The binding site on the HPt domain-containing protein from Alteromonadaceae posed a problem of mixed chemistry. Its helices displayed nonpolar side chains among charged and hydroxyl-bearing ones, so a binder had to cover greasy surface while making up for the water it displaced from polar groups.

Target sequence: MNDFPVLDKETALSRLANNHSLYNKVLVMFTEQAGEMLTMLEALPQDQIADQHLALHSLKGSAGEVGATRLFYTLQQIDQTLKTAPEHVTADQIEDVIAEIRRILNITAPGNPAA

The starting binder was a nanobody (VHH): DVQLVESGGGLVNPGGSLRLSCAASGRNIGFFITGWFRQAPGKEREFVVAITGRGRTNDAVSLEGRFTISRDNAKNTVYLQINSLRPEDTAVYYCASGNDIIGFFTGRPEDWDYWGQGTLVTVSS

This is the structural model for those sequences.
């Protein structure tokens, strides 16, 4: 998992016939979705995270579309736990999702690193 | 199980307006992409308009803004407002749901997961 890039833009672009305009639109919508998830995960008690299964599943799909490969596999792990044994979701799984969302949002932030 | 049920179709005069409804179940429209397509007799299914769970919209440029999508999250229902109706708008209108951001922008039917049965809109000529 940690050997995957945070964002595999080249692979995602190739699936879109290198349409940069489309990719950028998809990426913007993904980062908005990811930011909402981050805010929610930071605010909710752990025992309420299972109520967000559909939202987490949706974000997993979006991460795959933009090439957010690390986040995709992190979400896949918690998605599987939520499908089979929601009470087994751990604090570590939630923290891993939070960390990977922060990482992808940091590298996709608009402008230069100084901004 | 995801189900999408369209309603509100009917016969209308040119220049009139109509509002279609799509009641969704098994999928929360606040977290998925919902859209409207239409299929005129003898033509392929074409994209009309879509809305994301966050409320962003995308409409087909060829329809000149006459079609407006909206939603009511409390009722898990999406609406299509059709204004300035023309005979060429006669079609079966389909509600669709997807998880694919790409489908929201491209409007390709193959990028959408679930479909309603359709509701017929007839605009008299």
């Amino acid at each position: 998992m940690n050997d995957f890039p945070v964002l595999d833009k080249e692979t995602a672009l190739s699936r879109l016939a290198n349409n940069h305009s489309l990719y950028n639109k998809v990426l913007v919508m993904f980062t908005e979705q990811a930011g909402e998830m981050l805010t929610m995960l930071e605010a909710l008690p752990q025992d309420q995270i299972a109520d967000q299964h559909l939202a987490l599943h949706s974000l997993k799909g979006s991460a795959g579309e933009v090439g957010a490969t690390r986040l995709f596999y992190t979400l896949q792990q918690i998605d599987q736990t939520l499908k089979t044994a929601p009470e087994h979701v751990t604090a570590d799984q939630i923290e891993d999702v939070i960390a990977e969302i922060r990482r992808i949002l940091n590298i996709t932030a608009p402008g230069n690193p100084a901004a | 199980d995801v189900q999408l049920v369209e309603s509100g179709g009917g016969l209308v005069n040119p220049g009139g307006s109509l509002r279609l409804s799509c009641a969704a179940s098994g999928r929360n429209i606040g977290f998925f992409i919902t859209g409207w397509f239409r299929q005129a007799p003898g033509k392929e299914r074409e994209f009309v308009v879509a809305i994301t769970g966050r409320g962003r919209t995308n409409d087909a440029v060829s329809l000149e803004g006459r079609f407006t999508i909206s939603r009511d999250n409390a009722k898990n229902t999406v609406y299509l407002q059709i204004n300035s109706l023309r005979p060429e708008d006669t079609a079966v209108y389909y509600c669709a749901s997807g998880n694919d951001i790409i489908g929201f922008f491209t409007g390709r039917p193959e990028d959408w997961d679930y479909w309603g049965q359709g509701t017929l809109v007839t605009v008299s000529s």

All structures were computed, and every verdict on binding was a prediction drawn from a modelled interface, with nothing measured. Residues were numbered sequentially along each chain, not by an antibody scheme. Each design was made from the template, meaning the best design up to that point.

The first design combined R54E in CDR2 with N99L in CDR3 and was predicted to weaken binding. In the template, binder R54 formed salt bridges with target E32 and E36, and binder N99 hydrogen-bonded to target S58. The variant could not be placed reliably. A glutamate facing two carboxylates would probably be repelled, and a leucine side chain cannot hydrogen-bond, but the two effects were not separated.

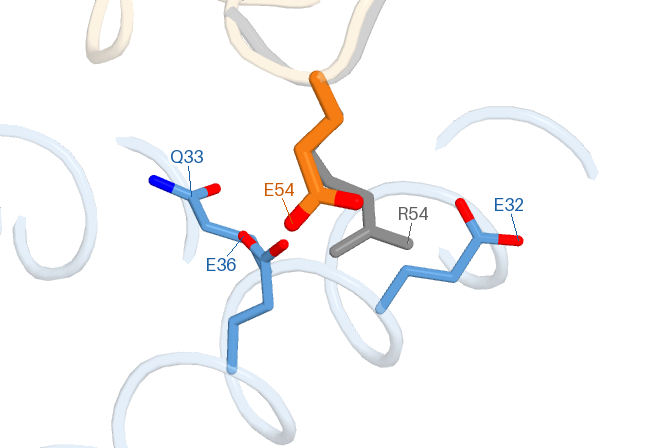
R54E near target E32, Q33 and E36, with the variant laid onto the template's pose (old side chain gray, new one orange, target residues blue). Each close-up shows one of several predicted models, with close polar atoms joined by dashes; a bond that most other predictions lack is treated as absent in the text.

With F32Q, F105L and D111N, the modelled interaction got stronger, and this design became the template. Leucine at CDR3 position 105 covered the same target residues as phenylalanine had: L22, K25, V26 and M29. Binder positions 32 and 111 made no consistent contact before or after, and binder T52 lost its contact with target M29. The contacts therefore did not explain the gain.

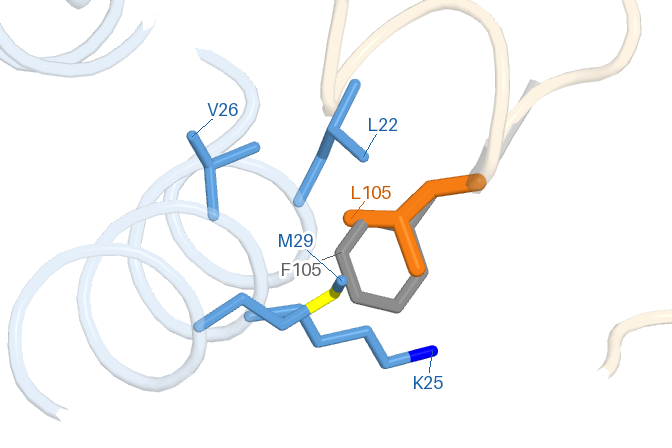
F105L beside target L22, K25, V26 and M29.

R54L, R56F and I101L together came out far behind in the prediction. In the template, binder R54 and R56 paired with target E36 and E32, respectively, while binder I101 nestled among target V26, M29, F30 and S62 and hydrogen-bonded through its backbone to E65. The variant had no dependable pose. Removing both positive charges was a plausible cause, although the different branching of leucine at 101 may also have mattered.

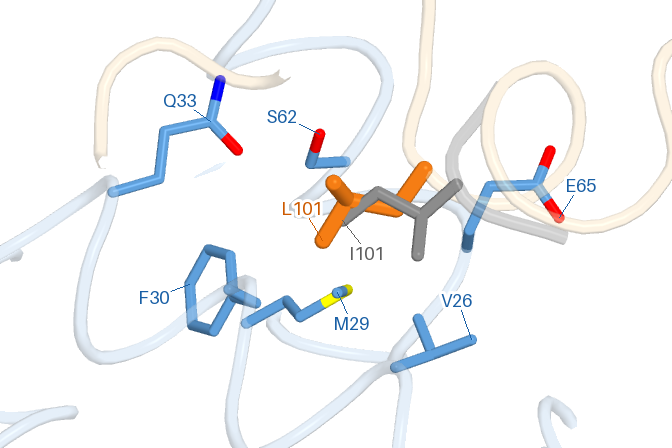
I101L among target V26, M29, F30, Q33, S62 and E65.

The reversion L105F, made alone, was predicted to be neutral, and the template kept leucine. Both side chains lay against target L22, K25, V26 and M29, so either hydrophobic shape appeared adequate in this background. This suggested that the earlier gain owed more to F32Q, D111N or both.

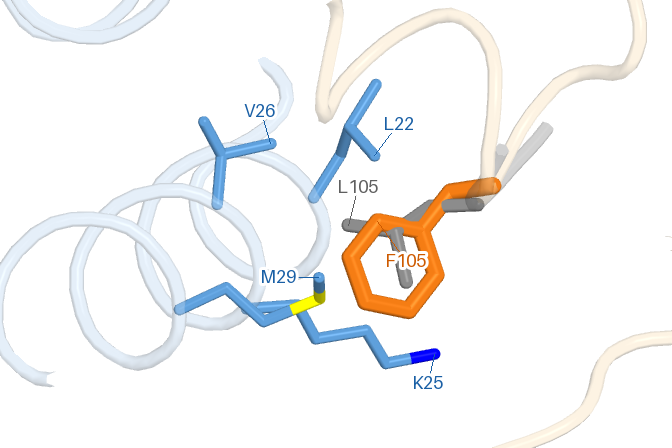
L105F against target L22, K25, V26 and M29.

F31Y in CDR1 left the modelled interaction about as strong as before and was not adopted. Either ring rested on target L54 and A55. The added hydroxyl found no hydrogen-bond partner on the target, consistent with a contact that depended mainly on the ring.

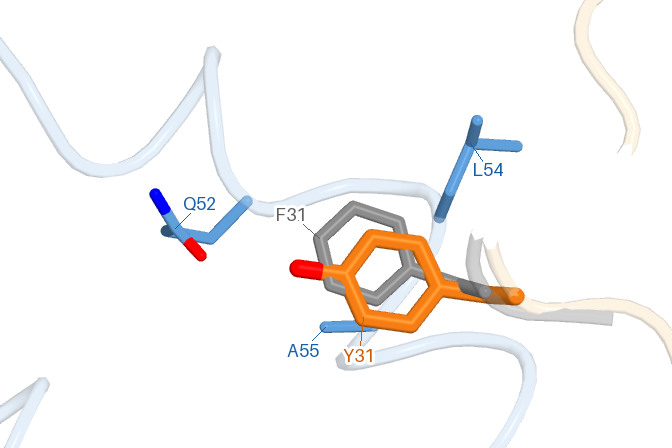
F31Y near target Q52, L54 and A55.

Pairing I102N with F104Y in CDR3 was predicted to be strongly deleterious. Binder I102 had lain against target L16 and E65, and binder F104 against target M29, but no trustworthy placement emerged for the variant. Both substitutions brought polar groups to largely nonpolar contacts, where shedding water may have been costly. Neither could be blamed individually.

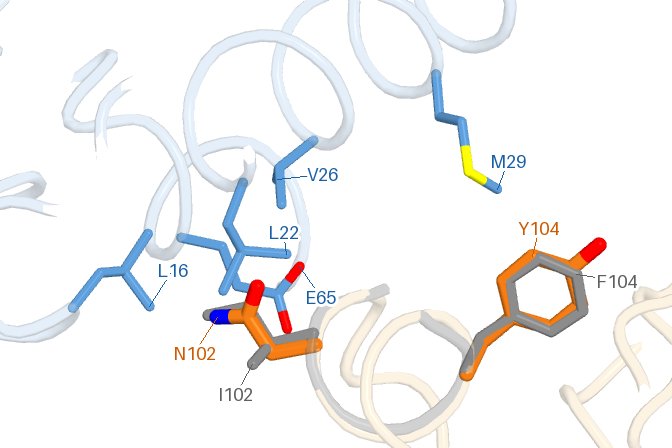
I102N and F104Y laid onto the template's pose, with target L16, L22, V26, M29 and E65.

A design carrying N28G and I102L came out level in the prediction, leaving the template unchanged. Binder position 28 only grazed target L54 with either residue. Leucine at 102 kept the contact with target L16, reached L22, and met E65 through a backbone hydrogen bond instead of packing. An aliphatic side chain of the same size thus appeared to be tolerated.

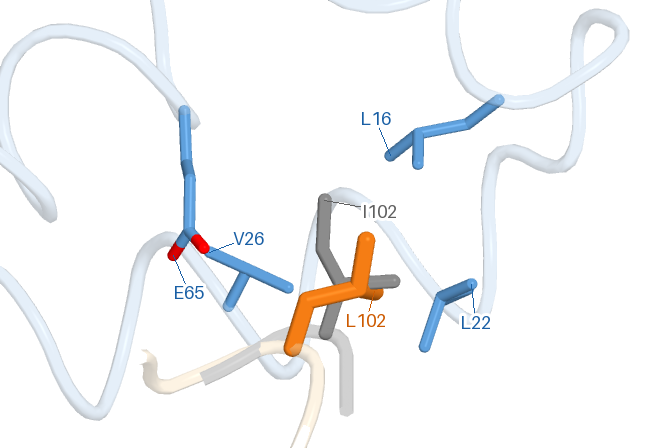
I102L with target L16, L22, V26 and E65.

The single substitution D100L in CDR3 was predicted to strengthen binding and was carried forward. The binder's aspartate had held a negative charge close to target E65, whereas leucine packed against that glutamate. The gain probably reflected relief of charge repulsion, perhaps helped by contact with the glutamate's methylene groups. Nearby, binder I102 traded packing against target E65 for contact with L22.

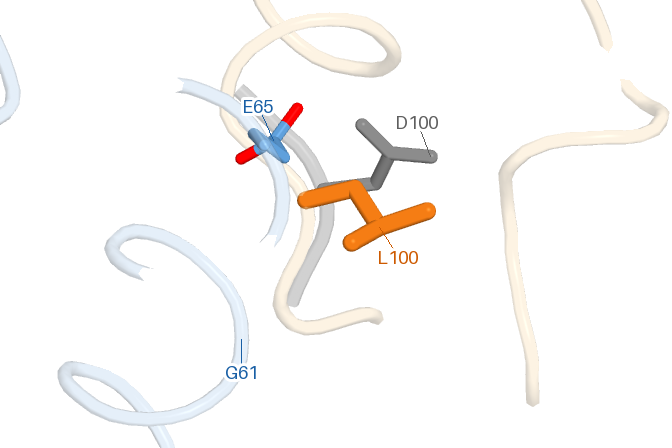
D100L next to target G61 and E65.

L105F was tried again on the template containing L100, and this time it came out ahead in the prediction and was kept. Position 105 still touched target L22, K25, V26 and M29, but other contacts shifted. In CDR1, binder R27 reached target H53, and binder Q32 gained packing against target L54 and a hydrogen bond to S58. Binder I102 and T106 lost contact with target L16 and L22, respectively. The larger ring may have adjusted how the whole nanobody sat, which would explain why its value depended on the surrounding sequence.

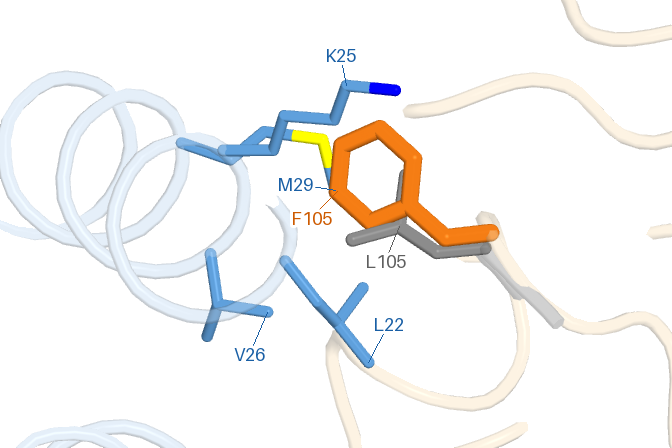
L105F in the L100 background, with target L22, K25, V26 and M29.

R56V in CDR2 made the modelled interaction weaker. The arginine had formed a salt bridge with target E32, while the short, neutral valine made no lasting contact. Binder Y114 also left target L54, and new packing of binder I102 against target L16 and E65 did not compensate. This single substitution supported a role for a long, positively charged side chain at 56.

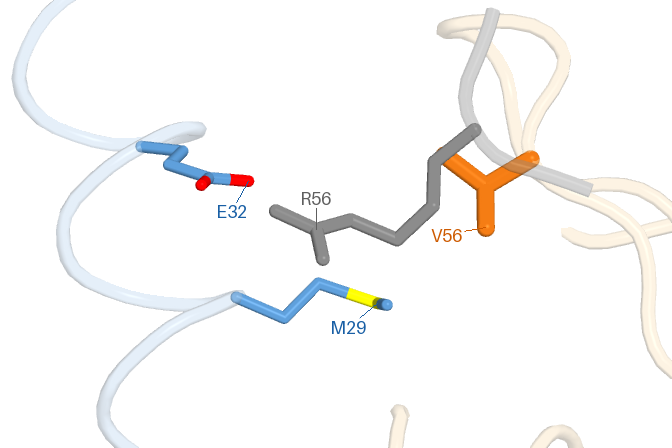
R56V near target M29 and E32.

R27L and Y114V were jointly predicted to weaken binding greatly. Binder R27 had lain across target H53 and L54, and binder Y114 had also leaned on L54. Afterwards, the leucine only brushed L54 and the valine had no regular partner. Binder Q32 lost that contact too, and both Q32 and N99 lost their hydrogen bonds to target S58. Although binder R54 gained a salt bridge with target E32, the shorter side chains seemed to loosen one whole flank of the interface.

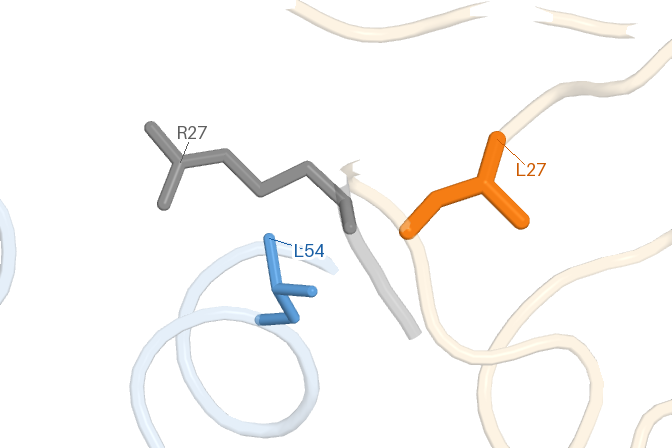
R27L beside target L54, with the old binder laid onto the new pose.

On its own, I102Y fell far behind the template in the prediction. The isoleucine had touched target L22 and made a backbone hydrogen bond to E65. Tyrosine kept that bond, added one to the backbone of E65, and packed against target L16, V26 and E65. However, binder R27 lost target H53, and binder Q32 lost target L54 and S58. Accommodating the bulky ring may have cost more in CDR1 than it gained locally.

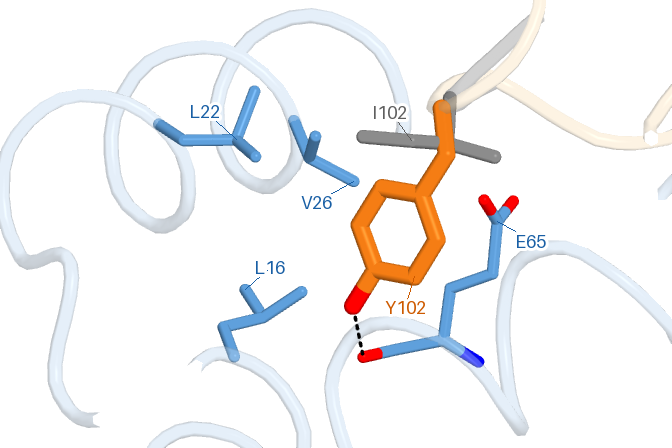
I102Y among target L16, L22, V26 and E65.

D113A in CDR3 was predicted to be highly deleterious. Neither residue had a persistent target contact, so direct interactions did not explain the result. Binder I102 gained target L16, but binder R27 again lost target H53, and binder Q32 lost target L54 and S58. The aspartate may have supported the loop's conformation from within the nanobody.

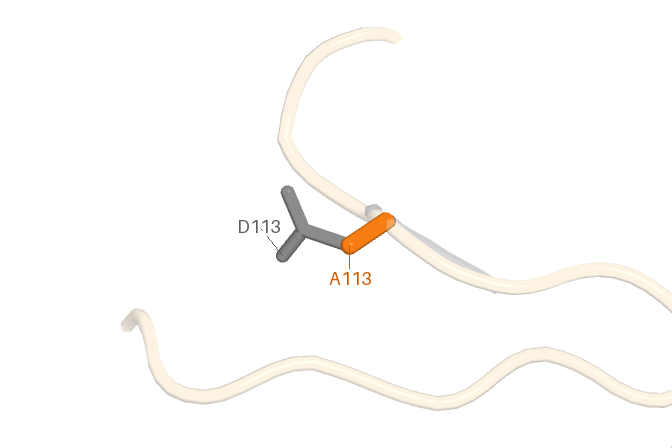
D113A, with the old binder laid onto the new pose and no target residue close enough to be drawn.

With L100M, the modelled interaction got weaker. The binder's leucine had covered both target G61 and E65, whereas methionine retained only E65, although binder I102 gained packing against target L16 and E65. Glycine leaves a shallow hollow on a helix surface, and branched leucine probably filled it better than the slender, more flexible methionine.

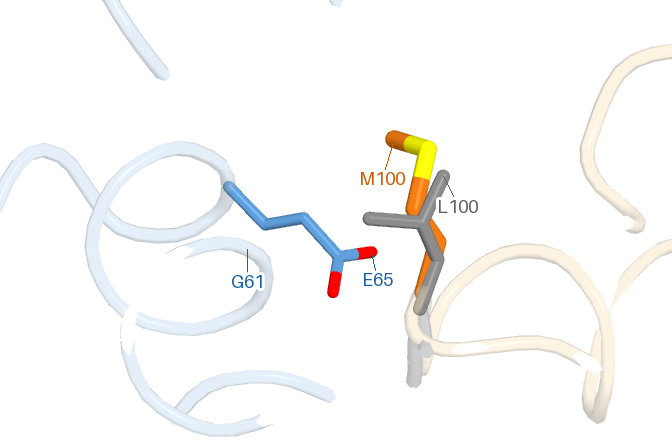
L100M next to target G61 and E65.

F105V was predicted to cause a large loss of binding strength. Valine still touched target L22 and K25 but no longer reached V26 and M29, which phenylalanine and leucine had both covered. Binder I102 and T106 regained target L16 and L22, while the CDR1 contacts that had accompanied phenylalanine disappeared. Position 105 appeared to need enough length to span this patch.

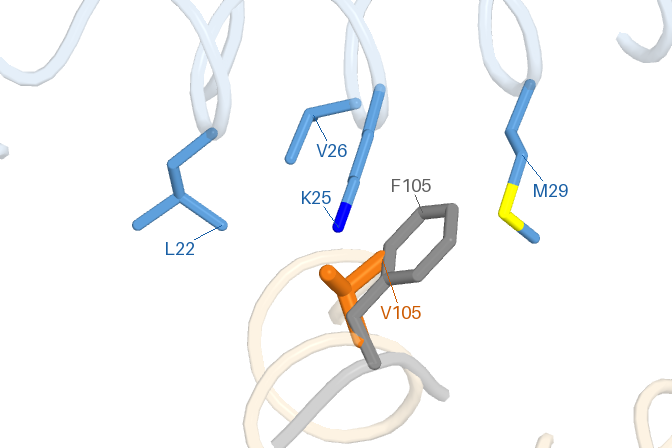
F105V with target L22, K25, V26 and M29.

The combination of N28Y and G103P was predicted to be beneficial, and both entered the template. Neither made much contact: binder Y28 skimmed target L54, much as asparagine had, and binder P103 just reached target E65, where glycine had had no stable partner. The adjacent binder I102 moved from target L22 onto L16, V26 and E65, and binder R27 lost target H53. Proline may have stiffened CDR3 in a useful shape, but its contribution was not isolated from that of the tyrosine.

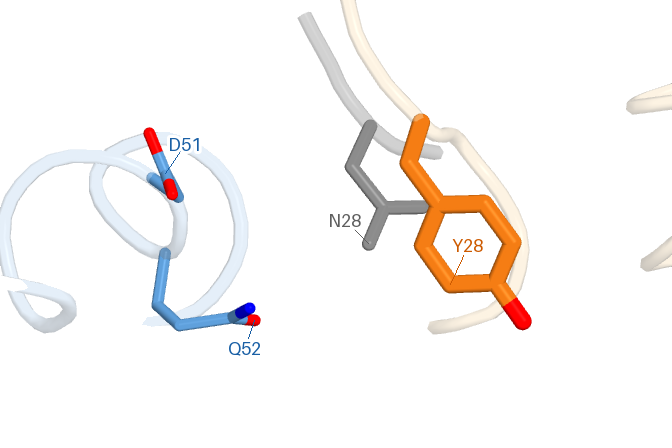
N28Y near target D51 and Q52.

Y28T, I102F and F104L together made the modelled interaction much weaker. Binder position 28 stayed at the fringe of target L54, and position 104 still met target M29. Phenylalanine at 102 kept target L16 and E65 but lost V26, and binder N99 lost its hydrogen bond to target S58. The result resembled that of I102Y and was consistent with a poor fit for aromatic rings at 102, though the other substitutions could have contributed.

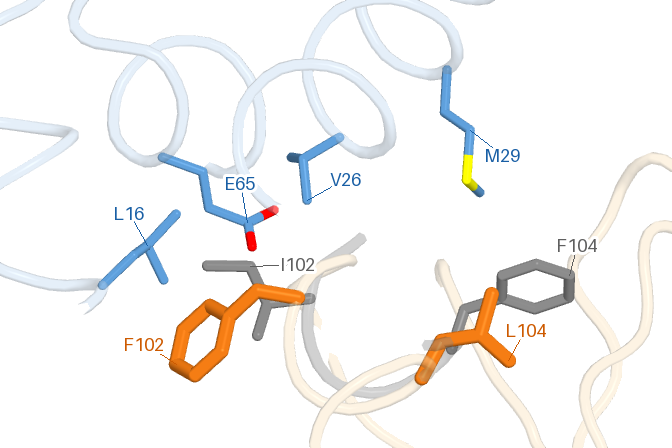
I102F and F104L with target L16, V26, M29 and E65.

The best design overall carried N28Y, F32Q, D100L, G103P and D111N, with the original F105 restored. It came out far ahead of the starting nanobody in the prediction, and its interface was modelled with confidence.

Final sequence: DVQLVESGGGLVNPGGSLRLSCAASGRYIGFQITGWFRQAPGKEREFVVAITGRGRTNDAVSLEGRFTISRDNAKNTVYLQINSLRPEDTAVYYCASGNLIIPFFTGRPENWDYWGQGTLVTVSS

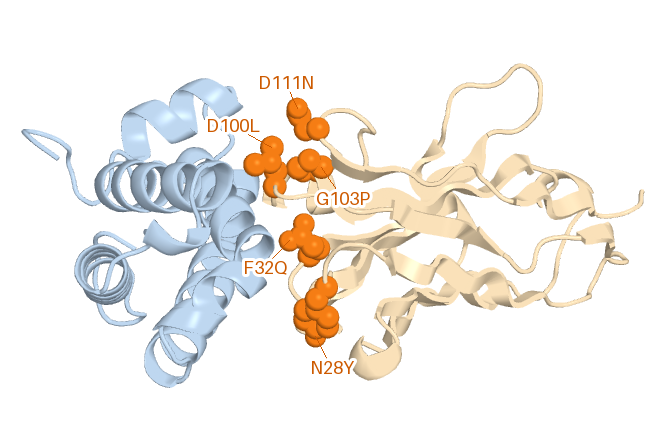
The whole final complex, with the target pale blue, the binder pale orange and the side chains that differ from the start as orange spheres.

Taken together, the predictions favored a hydrophobic CDR3 with closely matched side-chain sizes. Leucine suited binder position 100, over target G61 and E65. Binder I101 and I102 covered the patch formed by target L16, V26, M29 and F30 while their backbones hydrogen-bonded to E65, and binder F104 rested on target M29. Position 105 needed a large nonpolar residue reaching from target L22 to M29, with phenylalanine preferred once L100 was present.

Around that core, the predictions favored arginines at binder positions 54 and 56, facing target E36 and E32. On the other flank they favored amides at binder 32 and 99 to hydrogen-bond with target S58, and long or aromatic side chains at 27 and 114 against target L54. Either phenylalanine or tyrosine served at binder 31. Several of these preferences rested on combined substitutions and were correspondingly less certain. The changes to avoid were negative charge beside the target's glutamates, loss of the CDR2 arginines, aromatic and possibly polar residues at 102, a short side chain at 105, and loss of binder D113, which mattered in the prediction despite having no steady hold on the target.